User: The target is a SufE family protein from a Bacteroidia bacterium: MQTIDEAQDGLIEEFGYLPDWLDRYQQLIDLARTLPAPPESLHRDENLIKGCQSRVWISCEEKGGALHFCVDSDAIITKGIAALLVKILDGHTPEEVAHANLYVIDRIGLKENLSPTRANGLLAMLDRIRECATSRLASHLKS

The starting binder is a nanobody: QVQLVESGGGLVQPGRSLRLSCAASGYDISDSIAAWYRQAPGKQRELVASIVDDEILGYADSVKGRFTISRDNGKNTVYLQMNSLKPEDTAVYYCNVGPRKYWGQGTQVTVSS

This is the structural model for those sequences.
């Protein structure tokens, strides 16, 4: 299994071959297409991310000490951003996810090249993912 | 089979407007980046405008404020509204969907007095 840093480094390399932001946007769309079909239970209001202009659903669960994420969106670029985050973070422990340094975001220029609404959506998705991880860590400490 | 068919080009006087259309068949454009490129004689093809979803990704500096890209997913069509045309806008205009993937055959725009 790749580490979080290995997954980020692989994505930085892939995006590095795409110097034009039009090509990088298409790469995000292609990532969205790799996502498995979402379960019907994902499209519940409790899974909606607040602060996104488009609808974005994220759920997470812990199996065998690792976090697993389901994501979907009605906007293709936003779905691609979610797919990028899942590709990096899925299958890692709550501690690893909570403390992850996601330098890929700066290295591939996501914040600078996304519209303000999409950049805010990215931050909201990150907040939700970190909330899931930290809540699981809090649960572990009580046991 | 995928086809992109551009239309709406022609000969116009400076200061006038044209609206280019790119009708797609065999491919649903709603899931892809759509773009207009142009190529003037003796020059390389350049990106003019691009759009994904309802968001315009950008315009070439030479056309900002004059050109507007849009799409109508119900008609599976991408548009370029070209206002205040100048002689330097003379080129063959190409529709592109899915960068470097599908291209139209081009429509000639000539701006001349």
């Amino acid at each position: 299994m790749q580490t979080i840093d290995e997954a980020q480094d692989g994505l930085i390399e892939e995006f590095g071959y795409l110097p034009d932001w039009l090509d990088r946007y298409q790469q995000l769309i292609d990532l969205a297409r790799t996502l498995p079909a979402p379960p019907e239970s994902l499209h519940r209001d409790e899974n909606l991310i607040k602060g996104c202009q488009s609808r974005v659903w994220i759920s997470c669960e812990e199996k065998g000490g690792a976090l697993h994420f389901c994501v979907d969106s009605d906007a293709i670029i936003t779905k691609g951003i979610a797919a990028l985050l899942v590709k990096i973070l899925d299958g890692h422990t709550p501690e690893e996810v909570a403390h992850a340094n996601l330098y890929v975001i700066d290295r591939i220029g996501l914040k600078e090249n996304l519209s303000p609404t999409r950049a805010n959506g990215l931050l909201a998705m990150l907040d939700r993912i970190r909330e899931c991880a930290t809540s699981r860590l809090a649960s572990h400490l009580k046991s | 089979q995928v086809q992109l068919v551009e239309s709406g080009g022609g000969l116009v006087q400076p200061g006038r407007s044209l609206r280019l259309s790119c009708a797609a068949s065999g491919y649903d454009i709603s899931d892809s980046i759509a773009a207009w490129y142009r190529q003037a004689p003796g020059k390389q093809r350049e990106l003019v405008a691009s759009i994904v979803d309802d968001e315009i990704l950008g315009y070439a500096d030479s056309v900002k404020g004059r050109f507007t890209i849009s799409r109508d997913n119900g008609k599976n069509t991408v548009y370029l509204q070209m206002n205040s045309l100048k002689p330097e806008d003379t080129a063959v205009y190409y529709c592109n969907v899915g960068p470097r993937k599908y291209w139209g055959q081009g429509t000639q725009v000539t701006v001349s007095s």

Where do they meet?

Model: The site is largely helical. Numbering runs sequentially along each chain, without an antibody scheme. Binder I33 in CDR1 rests against target L22, Y25, Q26 and I29. In CDR2, V52 meets target I77, while D53 and E55 pair with target R118. In CDR3, R100 pairs with target D23. All structures and binding changes here are computed, not measured.

User: What happens with D to P at position 53 and L to V at position 57?

Model: Computed binding goes down. The replacements remove the acid paired with target R118 and shorten the leucine against target Y25. The variant cannot be placed reliably, and neither replacement can be singled out.

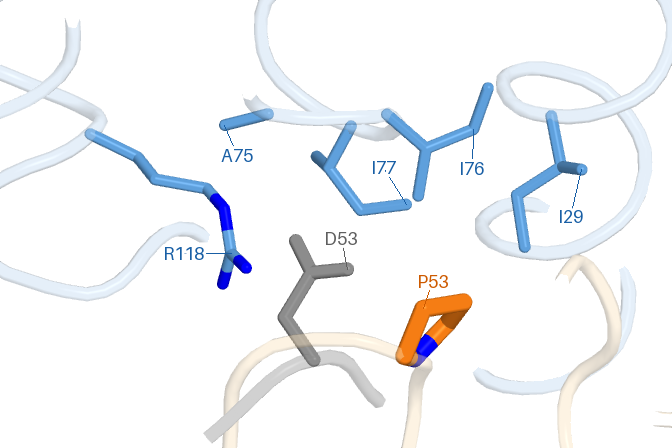
D to P at position 53, with the old side chain gray, the new one orange, and target residues including I76, I77 and R118 blue. Dashes in these pictures mark polar contacts in a single prediction; the text counts only contacts that most of the models share.

User: And V to Q at position 52 with D to N at position 53?

Model: The modelled interaction gets weaker. A longer, polar side chain replaces the valine against target I77, and the charge facing target R118 disappears. The new contacts are uncertain.

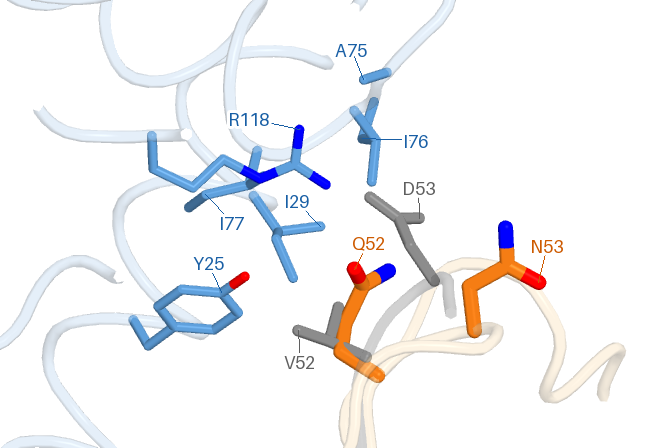
V to Q at position 52 and D to N at position 53, with target I76, I77 and R118.

User: What about I to F at position 33?

Model: It is inferior by the score. The isoleucine fits among target L22, Y25, Q26 and I29, where a rigid ring may be too bulky, though there is no dependable structure to check.

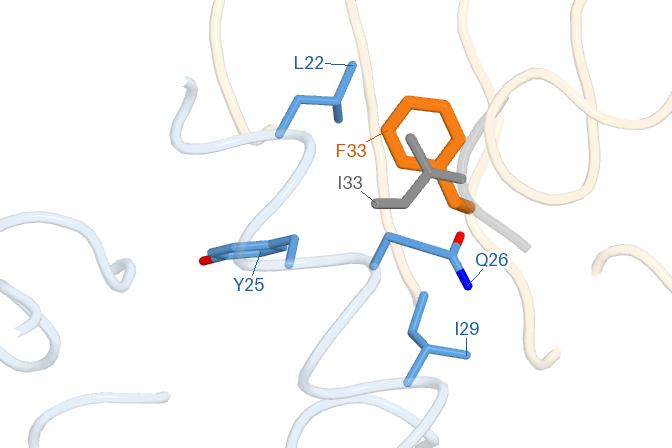
I to F at position 33, with target L22, Y25, Q26 and I29.

User: S to I at position 50?

Model: That brings a large predicted loss. This small CDR2 serine lies against target L22. Isoleucine may crowd that spot, but how the variant sits is unclear.

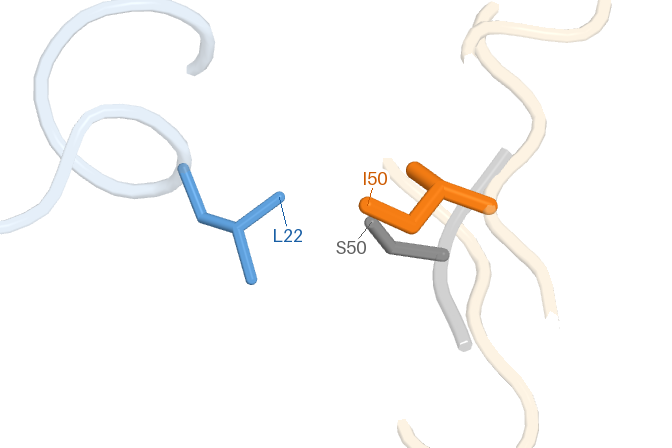
S to I at position 50, with target L22.

User: How about D to I at position 53 plus E to Q at position 55?

Model: Computed binding drops. Both acids form salt bridges with target R118, and E55 also hydrogen-bonds to target S115. Neutralizing both plausibly loosens CDR2, although no trustworthy arrangement emerges.

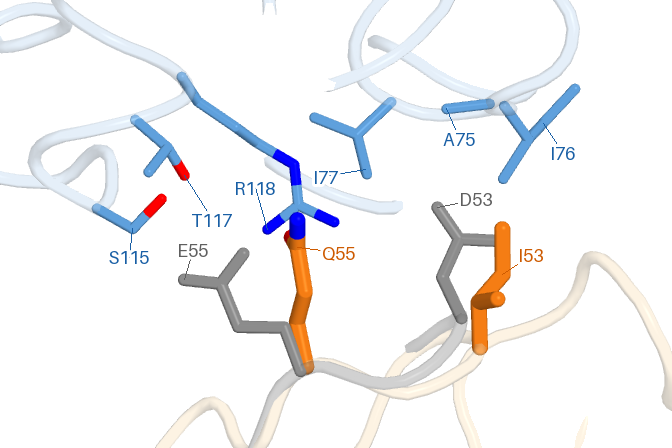
D to I at position 53 and E to Q at position 55, overlaid on the parent's pose, with target S115 and R118.

User: Y to S at position 27?

Model: The modelled interaction is essentially unchanged. Neither side chain keeps a consistent hold on the target from this CDR1 position. The starting nanobody remains the parent sequence, on which variants are built and against which they are judged.

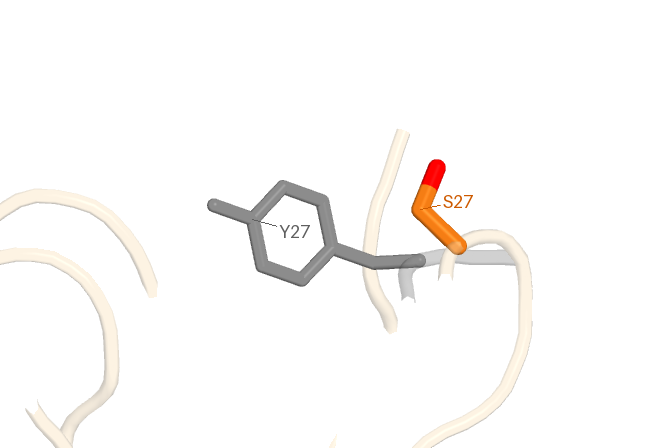
Y to S at position 27, with the parent overlaid on the new pose and no target residue near enough to draw.

User: What does D to N at position 53 do alone?

Model: Computed binding goes up, and this becomes the parent sequence. The salt bridge to target R118 gives way to a glancing contact with target I76, and binder I33 gains a backbone hydrogen bond with target Q26. A neutral amide may be easier to accommodate beside the hydrophobic I76. The result also points to glutamine at 52 as the problem in the earlier pair.

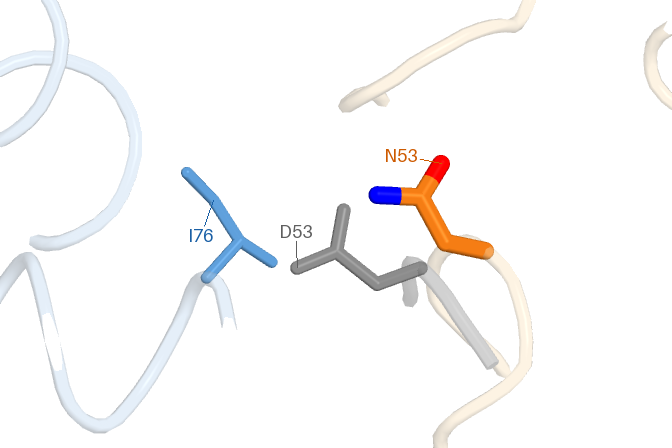
D to N at position 53, with target I76 and the parent overlaid on the new pose.

User: E to T at position 55?

Model: The modelled interaction gets much weaker. Glutamate lies along target I77 and R118 and forms a salt bridge with the arginine. Threonine only grazes R118, apparently lacking both the reach and the charge.

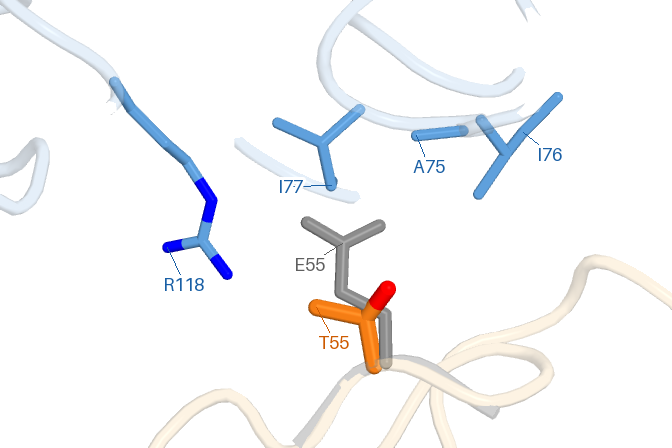
E to T at position 55, with target I77 and R118.

User: In CDR3, what about P to H at position 99?

Model: This is a predicted gain, and it is carried forward. Histidine keeps proline's contacts with target L22, D23 and Q26 and adds a hydrogen bond to D23, which proline cannot donate. Binder N53 also gains a hydrogen bond to the backbone of target I76. These seem to outweigh losses elsewhere, including binder I33's backbone bond and binder S50's contact with target L22.

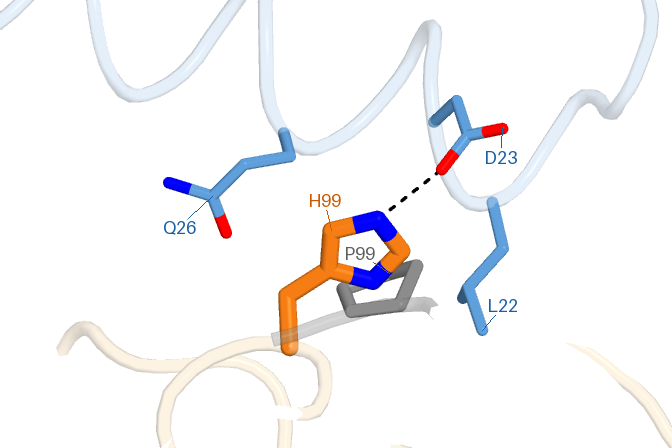
P to H at position 99, with target L22, D23 and Q26.

User: L to F at position 57?

Model: Computed binding falls sharply. Leucine rests on target Y25, whereas phenylalanine finds no lasting contact. Binder V52 and I56 meet Y25 instead, and N53 loses its hydrogen bond, suggesting that the ring displaces CDR2.

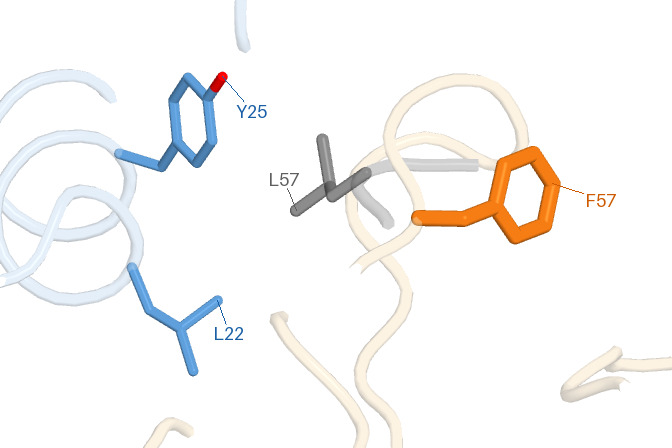
L to F at position 57, with target L22 and Y25.

User: N to V at position 53?

Model: The variant is far inferior by the score. Valine touches target I76, but its side chain cannot hydrogen-bond to that residue's backbone as asparagine's does. Hydrophobic contact appears to be a poor substitute.

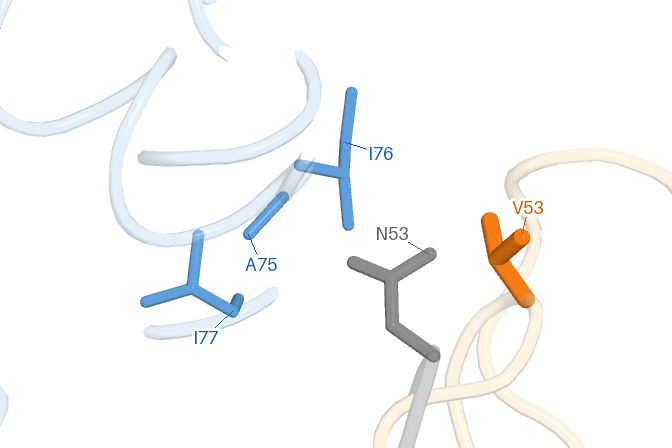
N to V at position 53, with target A75, I76 and I77.

User: What follows from D to R at position 31?

Model: A large predicted loss follows. This CDR1 residue keeps its backbone hydrogen bond with target R33 but loses contact with target I76, and binder N53's bond to I76 goes too. A positive charge near R33 may repel it and shift the loops.

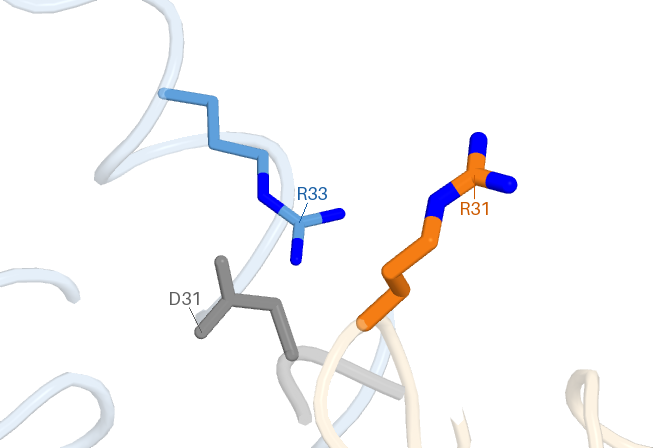
D to R at position 31, with target R33 and the parent overlaid on the new pose.

User: R to H at position 100?

Model: The modelled interaction weakens. Arginine forms a salt bridge with target D23, while the shorter, mostly neutral histidine makes no persistent contact. Binder N53's hydrogen bond is again lost, which may contribute.

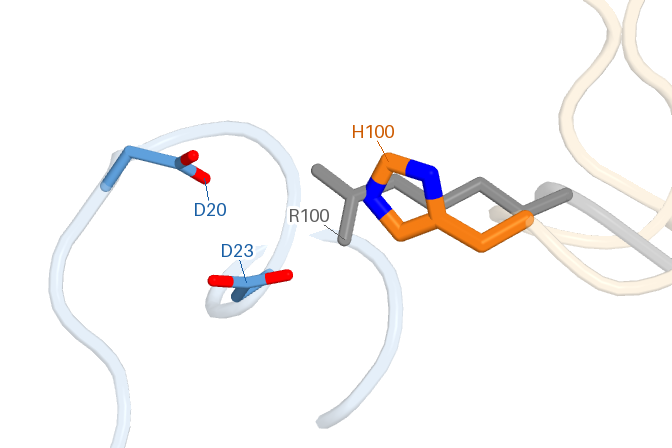
R to H at position 100, with target D20 and D23.

User: V to T at position 52?

Model: Computed binding goes down steeply. The contacts do not explain it: threonine keeps target I77 and adds I76, while binder N53 and D54 gain polar partners. One possibility is the cost of burying a hydroxyl against hydrophobic side chains.

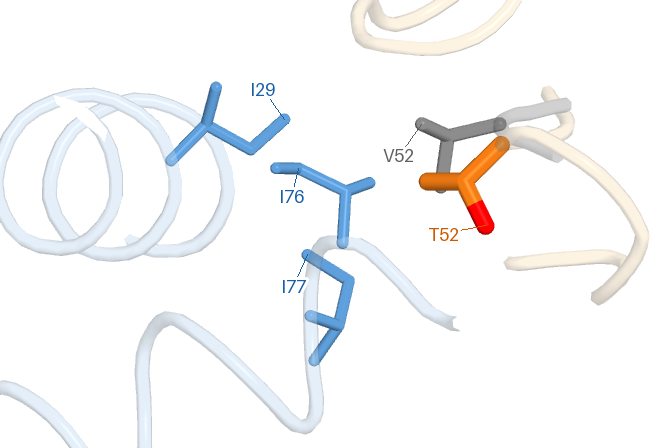
V to T at position 52, with target I29, I76 and I77.

User: And A to L at position 34 together with G to D at position 98?

Model: The modelled interaction gets stronger, so both enter the parent sequence. Glycine only brushes target Q26, whereas aspartate settles against it and forms a salt bridge with target R33. Binder Y27 and S32 now hydrogen-bond to that arginine too, and H99 gains a backbone hydrogen bond with target Q26. Position 34 has no stable target contact before or after, but this variant alone cannot divide the credit.

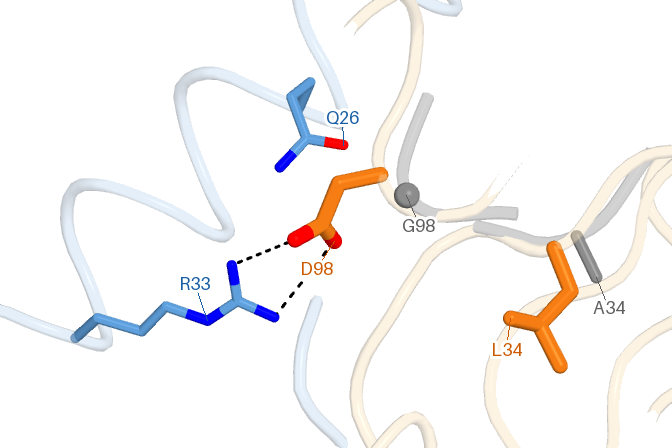
A to L at position 34 and G to D at position 98, with target Q26 and R33.

User: Y to F at position 27 with V to I at position 52?

Model: The pair is inferior by the score. Without the hydroxyl, binder residue 27 loses its hydrogen bond to target R33. Isoleucine reaches target I29 and I76 as well as I77, while binder R100 loses a salt bridge to target D20. Either the missing hydroxyl or the added bulk could be responsible.

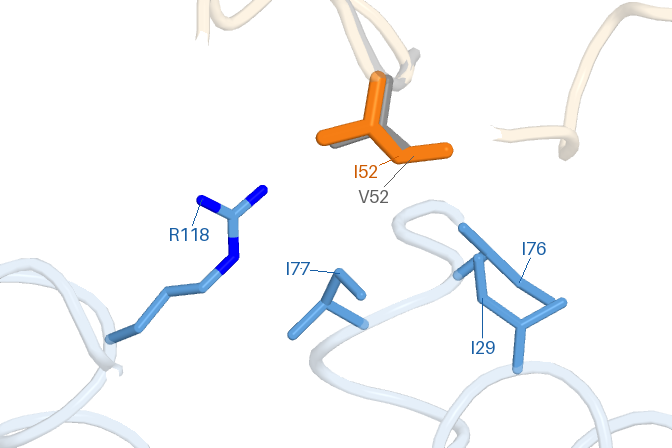
V to I at position 52, with target I29, I76 and I77.

User: I to L at position 33 with D to G at position 98?

Model: The predicted loss is large. Leucine, branched differently, keeps target L22 but loses Y25, Q26 and I29. Glycine gives up the salt bridge to target R33, and the bonds from binder Y27 and S32 to that arginine vanish, as does binder H99's backbone bond.

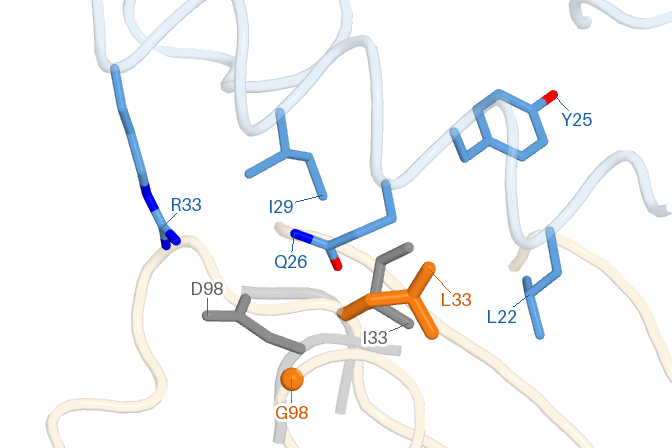
I to L at position 33 and D to G at position 98, with target L22, Y25, Q26, I29 and R33.

User: And D to G at position 98 by itself?

Model: Computed binding goes down. Target R33 loses the salt bridge and its hydrogen bonds with binder Y27, D31 and S32. L34 is still present, so the aspartate matters in its own right, perhaps by positioning the arginine for its other partners. The steeper drop in the preceding pair suggests that leucine at 33 has its own cost.

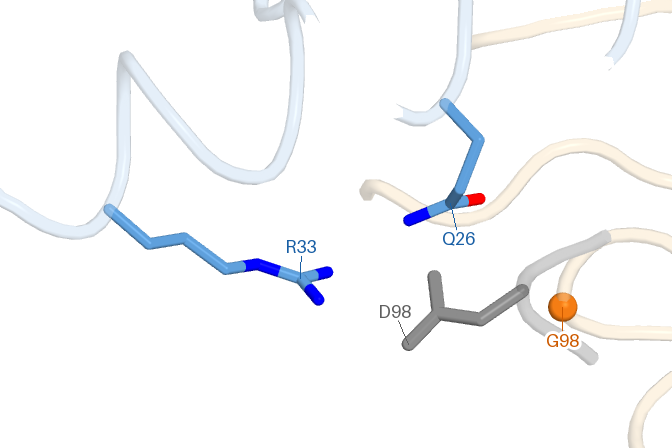
D to G at position 98, with target Q26 and R33.

User: Which design is best overall?

Model: It combines A to L at position 34, D to N at position 53, G to D at position 98 and P to H at position 99. Its modelled interaction is much stronger than the starting nanobody's, and its interface is predicted with confidence.

Its sequence is: QVQLVESGGGLVQPGRSLRLSCAASGYDISDSILAWYRQAPGKQRELVASIVNDEILGYADSVKGRFTISRDNGKNTVYLQMNSLKPEDTAVYYCNVDHRKYWGQGTQVTVSS

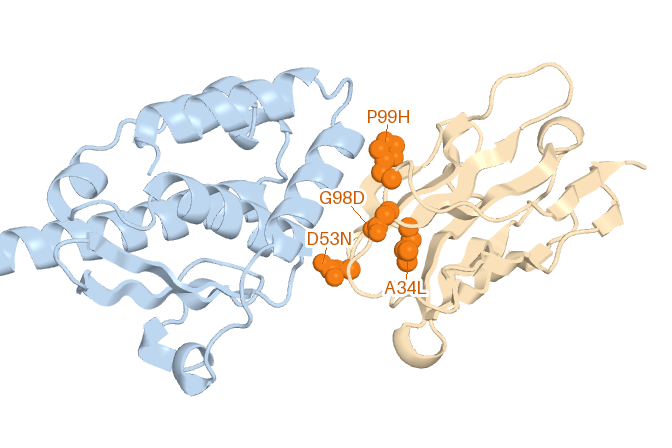
The whole final complex, with the target pale blue, the binder pale orange, and side chains that differ from the start as orange spheres.

User: What does this target want from a binder?

Model: The predictions favor closely fitted aliphatic side chains: I33 against target L22, Y25, Q26 and I29, V52 against target I77, and L57 against target Y25.

Around these, they favor complementary charges, with E55 facing target R118, R100 facing target D20 and D23, and D98 facing target R33, supported by binder Y27, D31 and S32. Hydrogen-bonding side chains complete the fit, N53 to the backbone of target I76 and H99 to target D23. The contribution of binder L34 remains unresolved.

In the binder, they disfavor phenylalanine at 33 or 57, bulk at 50, polar groups at 52, a hydrophobic residue at 53, a positive charge at 31, and removing the charges at 55, 98 or 100.